User: The target is a bacterial dinitrogenase iron-molybdenum cofactor biosynthesis domain-containing protein.

Target sequence: MNSKNRSPHIKHASWGRLEIDGKAEPYKDAKLFPGGSRDWNWRETGTSHNPGIQISDVQELLDHGATIVVLSRGMAECLQVPRETLDFLKKRQITAHVLPTKEAVALYNKLSETEPVGGLFHTTC

Starting minibinder: QFSREEQERLIEELLRRYRESGGRITEELLRPIDEAIESREMLERLFRRMGFRDFREFKRRILEN

The predicted pose of the binder on its target:
């Protein structure tokens, strides 16, 4: 993987806090993708805990070249992932992992070493 | 950061919303939890007041909405 377009490494995750290697300010909710990261603002897409993560939430990961995505469900697994979102990814041959946030962070970091991985991280409920 | 008294006041308000919903875990409850609950410990205090023993039971109730 080209180091300039590498998916960023998560340095630390705890309730309400996601620290990214090389970033001074932590996130509460974050989109990570090859080459960068930014705040994940649920108001941009109308996302709610149920029905959950929208196609529009994952699109930016794909736009930045992710071929594998890790979708966190929150620390208390309150955030759902609708079938429509998973079907959208499957149709585009994007591998999706749906996990509670701590496990999602661990898998994402492992994949980021060798793969163009994207992730959606919700660090509260 | 909320003081302990402020945390308890917030927990009481969230309990009121939970009871008014008929014990349902709706977005009207979850959004304030995301915005104002500051720790896992604070959330666990809330869960105990709602009658849950752990996060697995809480998660199951979300899916029942």
């Amino acid at each position: 993987m080209n180091s300039k377009n590498r998916s960023p490494h998560i340095k630390h995750a705890s309730w309400g806090r996601l620290e990214i290697d090389g970033k001074a300010e932590p996130y509460k909710d974050a989109k990570l993708f090859p080459g960068g990261s930014r705040d994940w603002n649920w108001r941009e897409t109308g996302t709610s805990h149920n029905p959950g993560i929208q196609i529009s939430d994952v699109q930016e990961l794909l736009d930045h070249g992710a071929t594998i995505v890790v979708l966190s469900r929150g620390m208390a697994e309150c955030l759902q992932v609708p079938r429509e979102t998973l079907d959208f990814l499957k149709k585009r041959q994007i591998t999706a992992h749906v996990l509670p946030t701590k496990e999602a962070v661990a898998l994402y970091n492992k994949l980021s070493e060798t793969e163009p991985v994207g992730g959606l991280f919700h660090t509260t409920c | 950061q909320f003081s302990r008294e402020e945390q308890e006041r917030l927990i009481e308000e969230l309990l009121r919303r939970y009871r008014e919903s008929g014990g349902r875990i709706t977005e009207e409850l979850l959004r304030p939890i995301d915005e104002a609950i500051e720790s896992r410990e604070m959330l666990e205090r809330l869960f105990r007041r709602m009658g849950f023993r752990d996060f697995r039971e809480f998660k199951r109730r979300i899916l029942e909405n």

All structures and binding changes here are computed predictions, unconfirmed by measurement.

Might the binder's D34→S mutant be expected to bind the target more poorly?

Reply: Yes, poorer binding is expected. From helix 2, binder D34 hydrogen-bonds to target H49, H122, T124 and the backbone of C125. Serine keeps only the bond to T124, along with a backbone bond to target K28, and binder I37 stops resting against target W15. Serine is probably too short to span this polar site. The starting design remains the incumbent, the best so far.

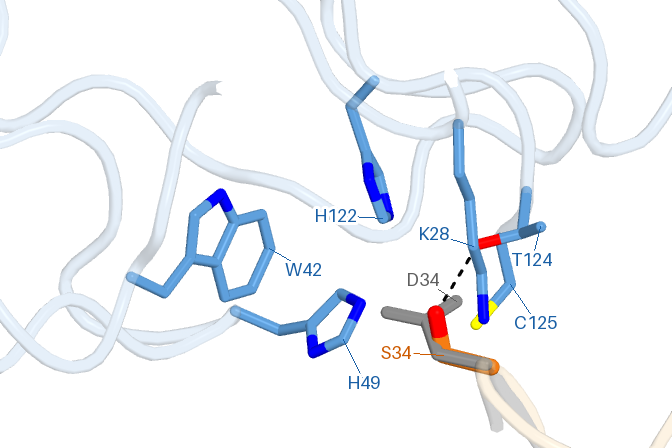
D34→S, with the old side chain gray, the new one orange, and target K28, W42, H49, H122, T124 and C125 blue. Here and below, any dashes link polar atoms that lie close in one sampled model; the text counts only contacts that most of the models share.

User: Suppose someone swaps in S39→L. Would that be an upgrade for binding?

Reply: No, a large predicted downgrade. Binder S39 sits in the loop between helices 2 and 3 and only grazes target W15. The mutant cannot be placed reliably on the target. So slight a contact does not explain the loss, though the loop may need a small or polar residue to hold its shape.

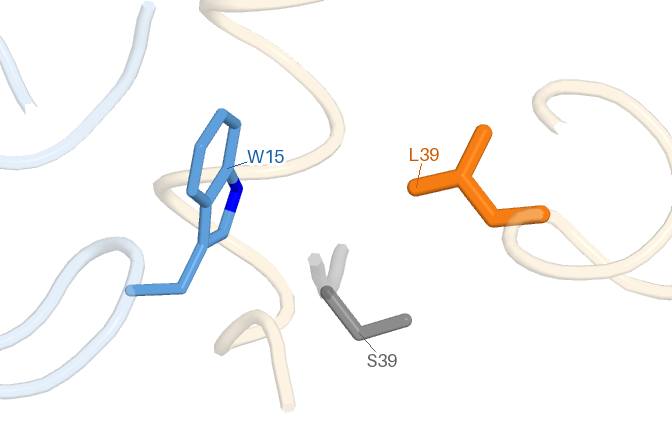
S39→L near target W15, with the mutant laid onto the earlier design's pose.

User: Assume E12→R is introduced. Is binding predicted to drop?

Reply: No, it's predicted to stay level, and the substitution is not kept. Binder position 12 lies in helix 1, where neither side chain makes lasting contact with the target. That is probably why reversing the charge matters so little.

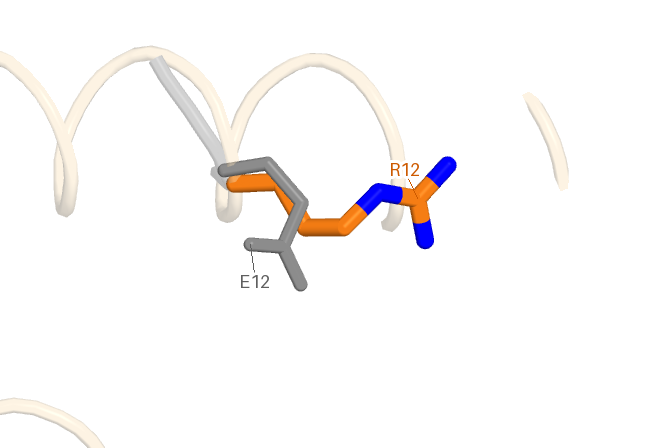
E12→R, with no target residue close enough to draw.

User: Does the E27→R + D34→N mutant bind more tightly than the incumbent?

Reply: No; predicted binding is far weaker. Both positions are in helix 2. Binder E27 lies against target S48 and H49 and hydrogen-bonds to the side chain and backbone of H49, which binder D34 also engages. The mutant has no dependable bound structure. Removing both carboxylates plausibly dismantles this network, but their separate effects are unknown.

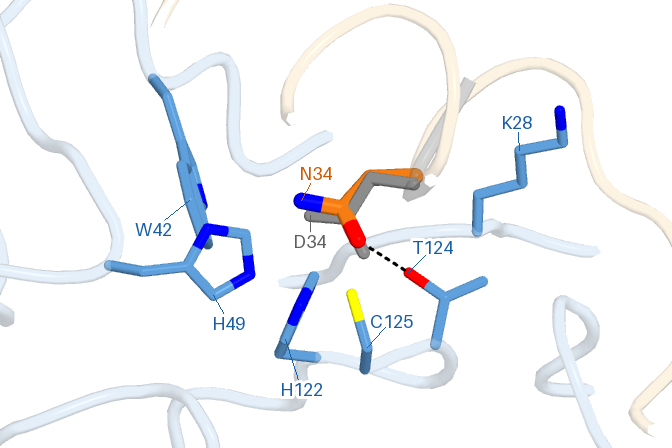
The D34→N substitution amid target K28, W42, H49, H122, T124 and C125.

User: Compare E38→V with the incumbent: which binds more tightly?

Reply: The incumbent, by prediction. Binder E38 is a loop residue that just brushes target W15, and with valine the binding geometry is uncertain. The contacts offer no clear cause; perhaps a β-branched side chain suits the loop's backbone poorly.

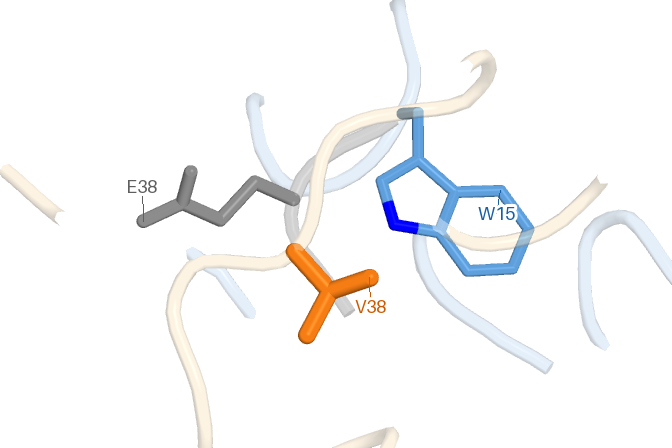
E38→V beside target W15.

User: Might E38→M be expected to weaken binding?

Reply: Yes, weaker binding is expected. Binder M38 gains a backbone hydrogen bond to target W15, while binder L30, I37 and F55 gain contacts with target C125, K28 and W15, respectively. However, I37 loses its own backbone bond and packing with W15, and binder D34 loses its backbone bond to K28. The loop seems to shift into a less favorable arrangement despite the new contacts.

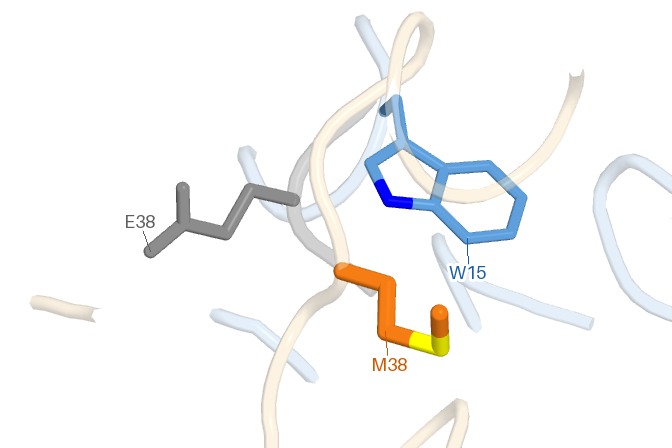
E38→M beside target W15.

User: Suppose E12→L + I33→F goes in. Is that an upgrade?

Reply: No, it is modelled as a steep downgrade. Binder E12 stays clear of the target, whereas I33, in helix 2, sits against target C125. No trustworthy placement emerges for the mutant. An aromatic ring may crowd the site beside binder D34, although the pair does not isolate that effect.

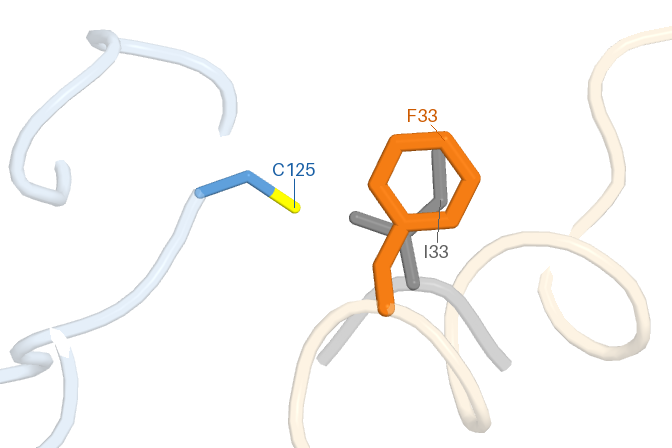
The I33→F substitution next to target C125.

User: If D34→Y is introduced, is binding predicted to drop?

Reply: Yes, it's predicted to drop sharply, and how the mutant would sit is unclear. Tyrosine is probably too bulky for the site where aspartate bonds to target H49, H122, T124 and C125. Together with the serine result, this suggests a need for a compact carboxylate.

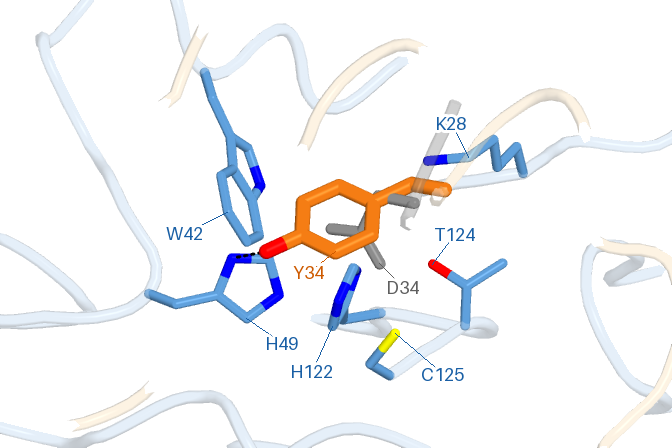
D34→Y amid target K28, W42, H49, H122, T124 and C125.

User: Does K59→R bind more tightly than the incumbent?

Reply: Yes, it is predicted to bind more tightly, and it becomes the incumbent. In binder helix 4, lysine and arginine both lie against target E77 and form a salt bridge with it, close to the like charge of target R73. These unchanged contacts leave the gain unexplained, though arginine's broad guanidinium group may pair better with the carboxylate.

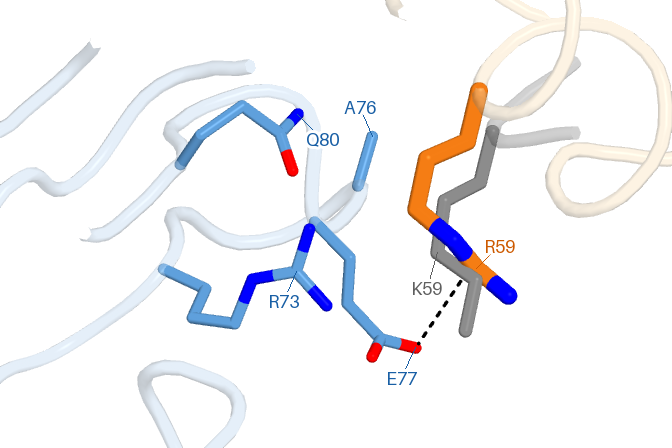
K59→R with target R73, A76, E77 and Q80.

User: Between I33→F + I62→L and the new incumbent, which binds more tightly?

Reply: The incumbent, by a wide predicted margin. Binder I33 meets target C125, while I62, in helix 4, rests on target C78 and bonds through its backbone to target N50. The mutant gives no reliable complex. Both mutants containing I33→F fare badly, which casts suspicion on the phenylalanine, but each carries another substitution.

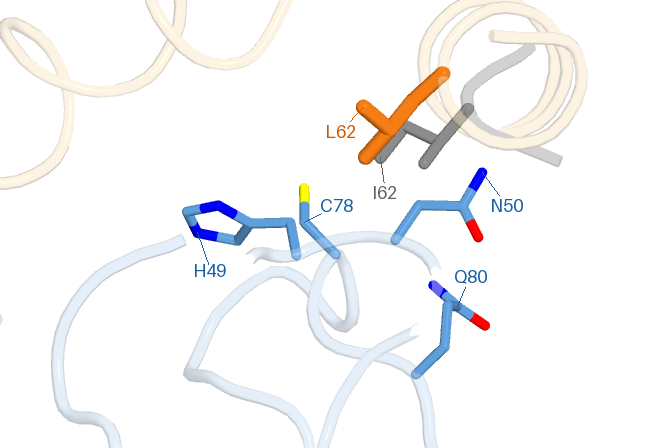
The I62→L substitution with target H49, N50, C78 and Q80.

User: Might R59→M + L63→M be expected to bind more poorly?

Reply: Yes, poorer binding is expected. In helix 4, binder M59 touches target A76 and E77 but cannot form the salt bridge, and M63 gives up leucine's contact with target Q80. Binder I62 also loses its bond to target N50, although binder L30 gains contacts with target C78 and C125. The lost charge pair is a plausible cause, but either substitution could contribute.

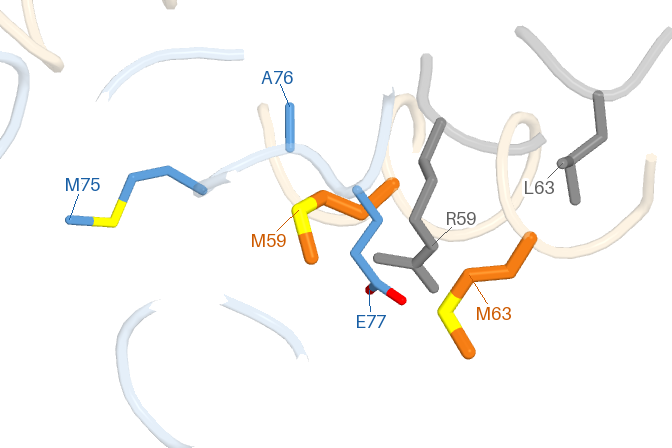
R59→M + L63→M with target M75, A76 and E77, the old binder laid onto the new pose.

User: Suppose someone swaps in L43→F. Would that be an upgrade?

Reply: Yes, a large predicted upgrade. In binder helix 3, leucine reaches only target W15, while phenylalanine lies against both W15 and A76. Binder L30 also picks up target C78. The larger, flat ring probably fills this hydrophobic patch more completely. The incumbent now carries K59→R + L43→F.

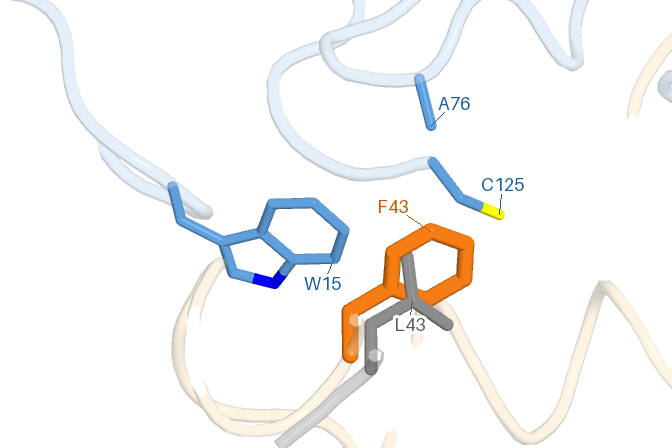
L43→F with target W15, A76 and C125.

User: Assume R40→E is introduced. Is binding predicted to fall?

Reply: No, it's predicted to hold steady. In the incumbent, R40 of helix 3 hydrogen-bonds to the backbone of target M75; glutamate merely skims target W15. Binder I62 loses its bond to target N50, and binder L30 gains contact with target C125. The lost bonds appear either minor or offset. R40 stays.

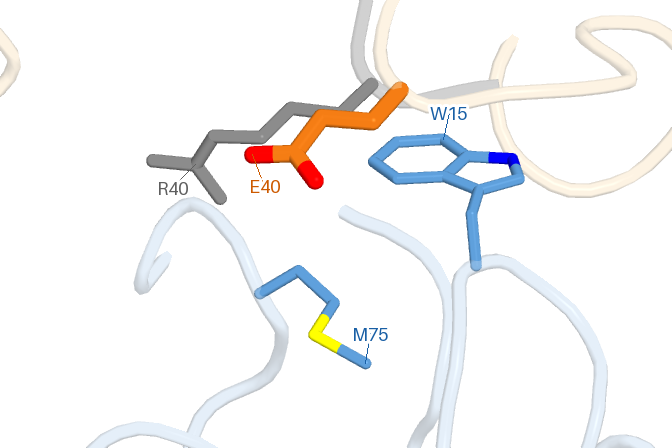
R40→E near target W15 and M75.

User: Does the E35→R mutant bind more tightly than the incumbent?

Reply: No, computed binding is essentially unchanged, so E35 stays. Either side chain at this helix 2 position has only glancing contact with target K28, apparently too little for its charge to matter.

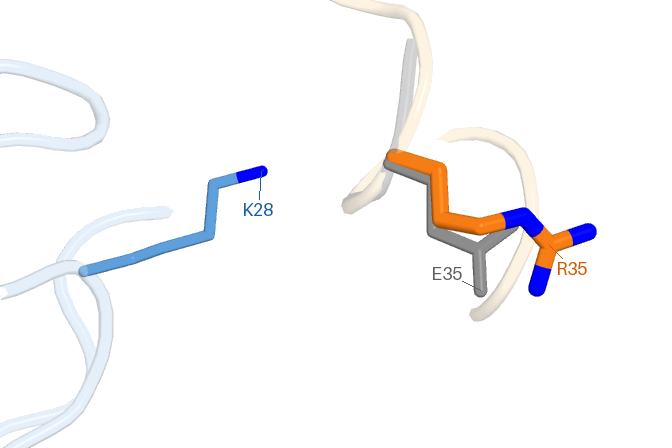
E35→R near target K28.

User: Compare E38→H with the incumbent: which binds more tightly?

Reply: Neither; they look equivalent in the predictions, and E38 is retained. Histidine brushes target W15 as glutamate does, and binder L30 slips off target C78 at no evident cost. This loop position therefore seems not to require a negative charge, even though valine and methionine fare worse in the starting design.

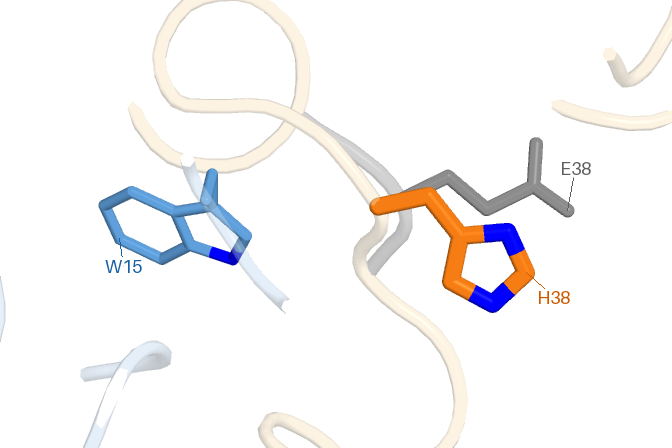
E38→H beside target W15.

User: Might L10→I + F47→Y be expected to bind more poorly?

Reply: No; it is expected to bind better, and both substitutions join the incumbent. Neither binder position, 10 in helix 1 or 47 in helix 3, steadily touches the target before or after, and binder L30 loses contact with target C78. The contacts do not account for the gain. A change in the binder's own helix packing is possible, but neither substitution can be credited alone.

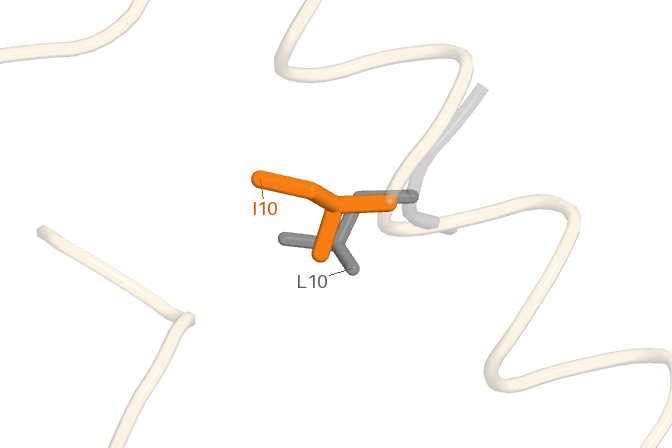
The L10→I substitution, with no target residue near enough to show.

User: Suppose I33→K goes in. Would that be an upgrade?

Reply: No, a severe predicted downgrade. Lysine abandons isoleucine's contact with target C125, and neighboring binder D34 loses its hydrogen bonds to target K28, H49 and H122. Binder L30 now reaches C125, and binder R31 forms a salt bridge with target D29 and leans on target W42, but these evidently fail to compensate. The hydrophobic I33 probably helps seat D34 in its site.

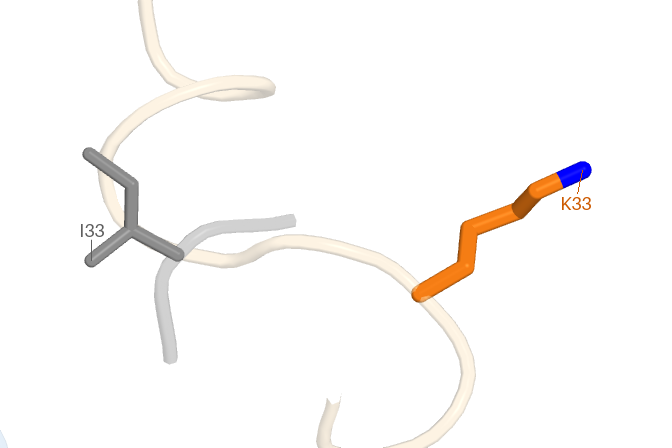
I33→K, with the old binder laid onto the new pose and no target residue close enough to draw.

User: Assume E35→A + F43→W is introduced. Is binding predicted to drop?

Reply: Yes, it's predicted to drop a long way, so the incumbent stands. Binder A35 grazes target K28 just as glutamate does. Binder W43 still meets target W15 and A76 but lacks the contact with target C125 that F43 makes in the incumbent. Since position 35 tolerates arginine, a poorly fitting indole is the likelier cause, though it is not tested alone.

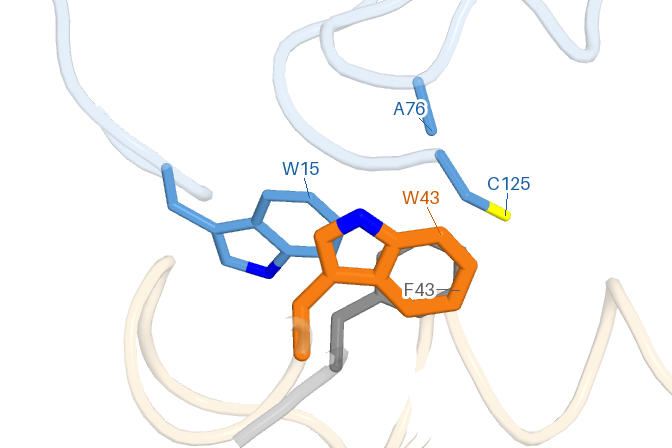
The F43→W substitution with target W15, A76 and C125.

User: Which design is best overall?

Reply: The one carrying L10→I + L43→F + F47→Y + K59→R. It is predicted to bind far better than the start, and its interface is modelled with confidence.

Final sequence: QFSREEQERIIEELLRRYRESGGRITEELLRPIDEAIESREMFERLYRRMGFRDFREFRRRILEN

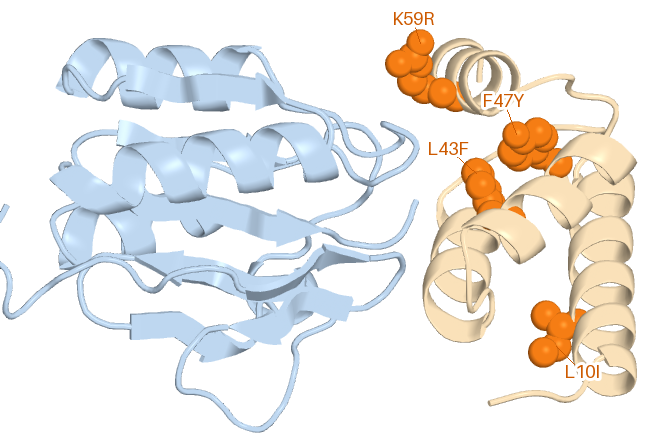
The whole final complex, with the target pale blue, the binder pale orange and the side chains that differ from the start as orange spheres.

User: What does this target want from a binder?

Reply: The predictions favor a polar anchor supported by hydrophobic packing. In binder helix 2, that means a compact carboxylate at D34 for target H49, H122, T124 and the C125 backbone, with binder E27 also bonding to H49 and L30 resting against it. Beside the anchor, aliphatic I33 covers target C125.

In binder helix 3, phenylalanine is favored at 43, against target W15, A76 and C125, while binder I37 holds W15 from the loop. In helix 4, arginine is preferred to lysine at 59, opposite target E77. Around it, the binder's hydrophobic F55, F58, I62 and L63 cover target A76, E77, C78 and Q80. Away from the interface, binder I10 and Y47 are favored as a pair, and positions 12, 35 and 40 tolerate charge reversal.

The predictions argue against replacing binder D34, or placing lysine at 33, leucine at 39, or valine or methionine at 38. Phenylalanine at 33, tryptophan at 43 and loss of the charge at 59 also look best avoided, though that evidence comes only from paired substitutions.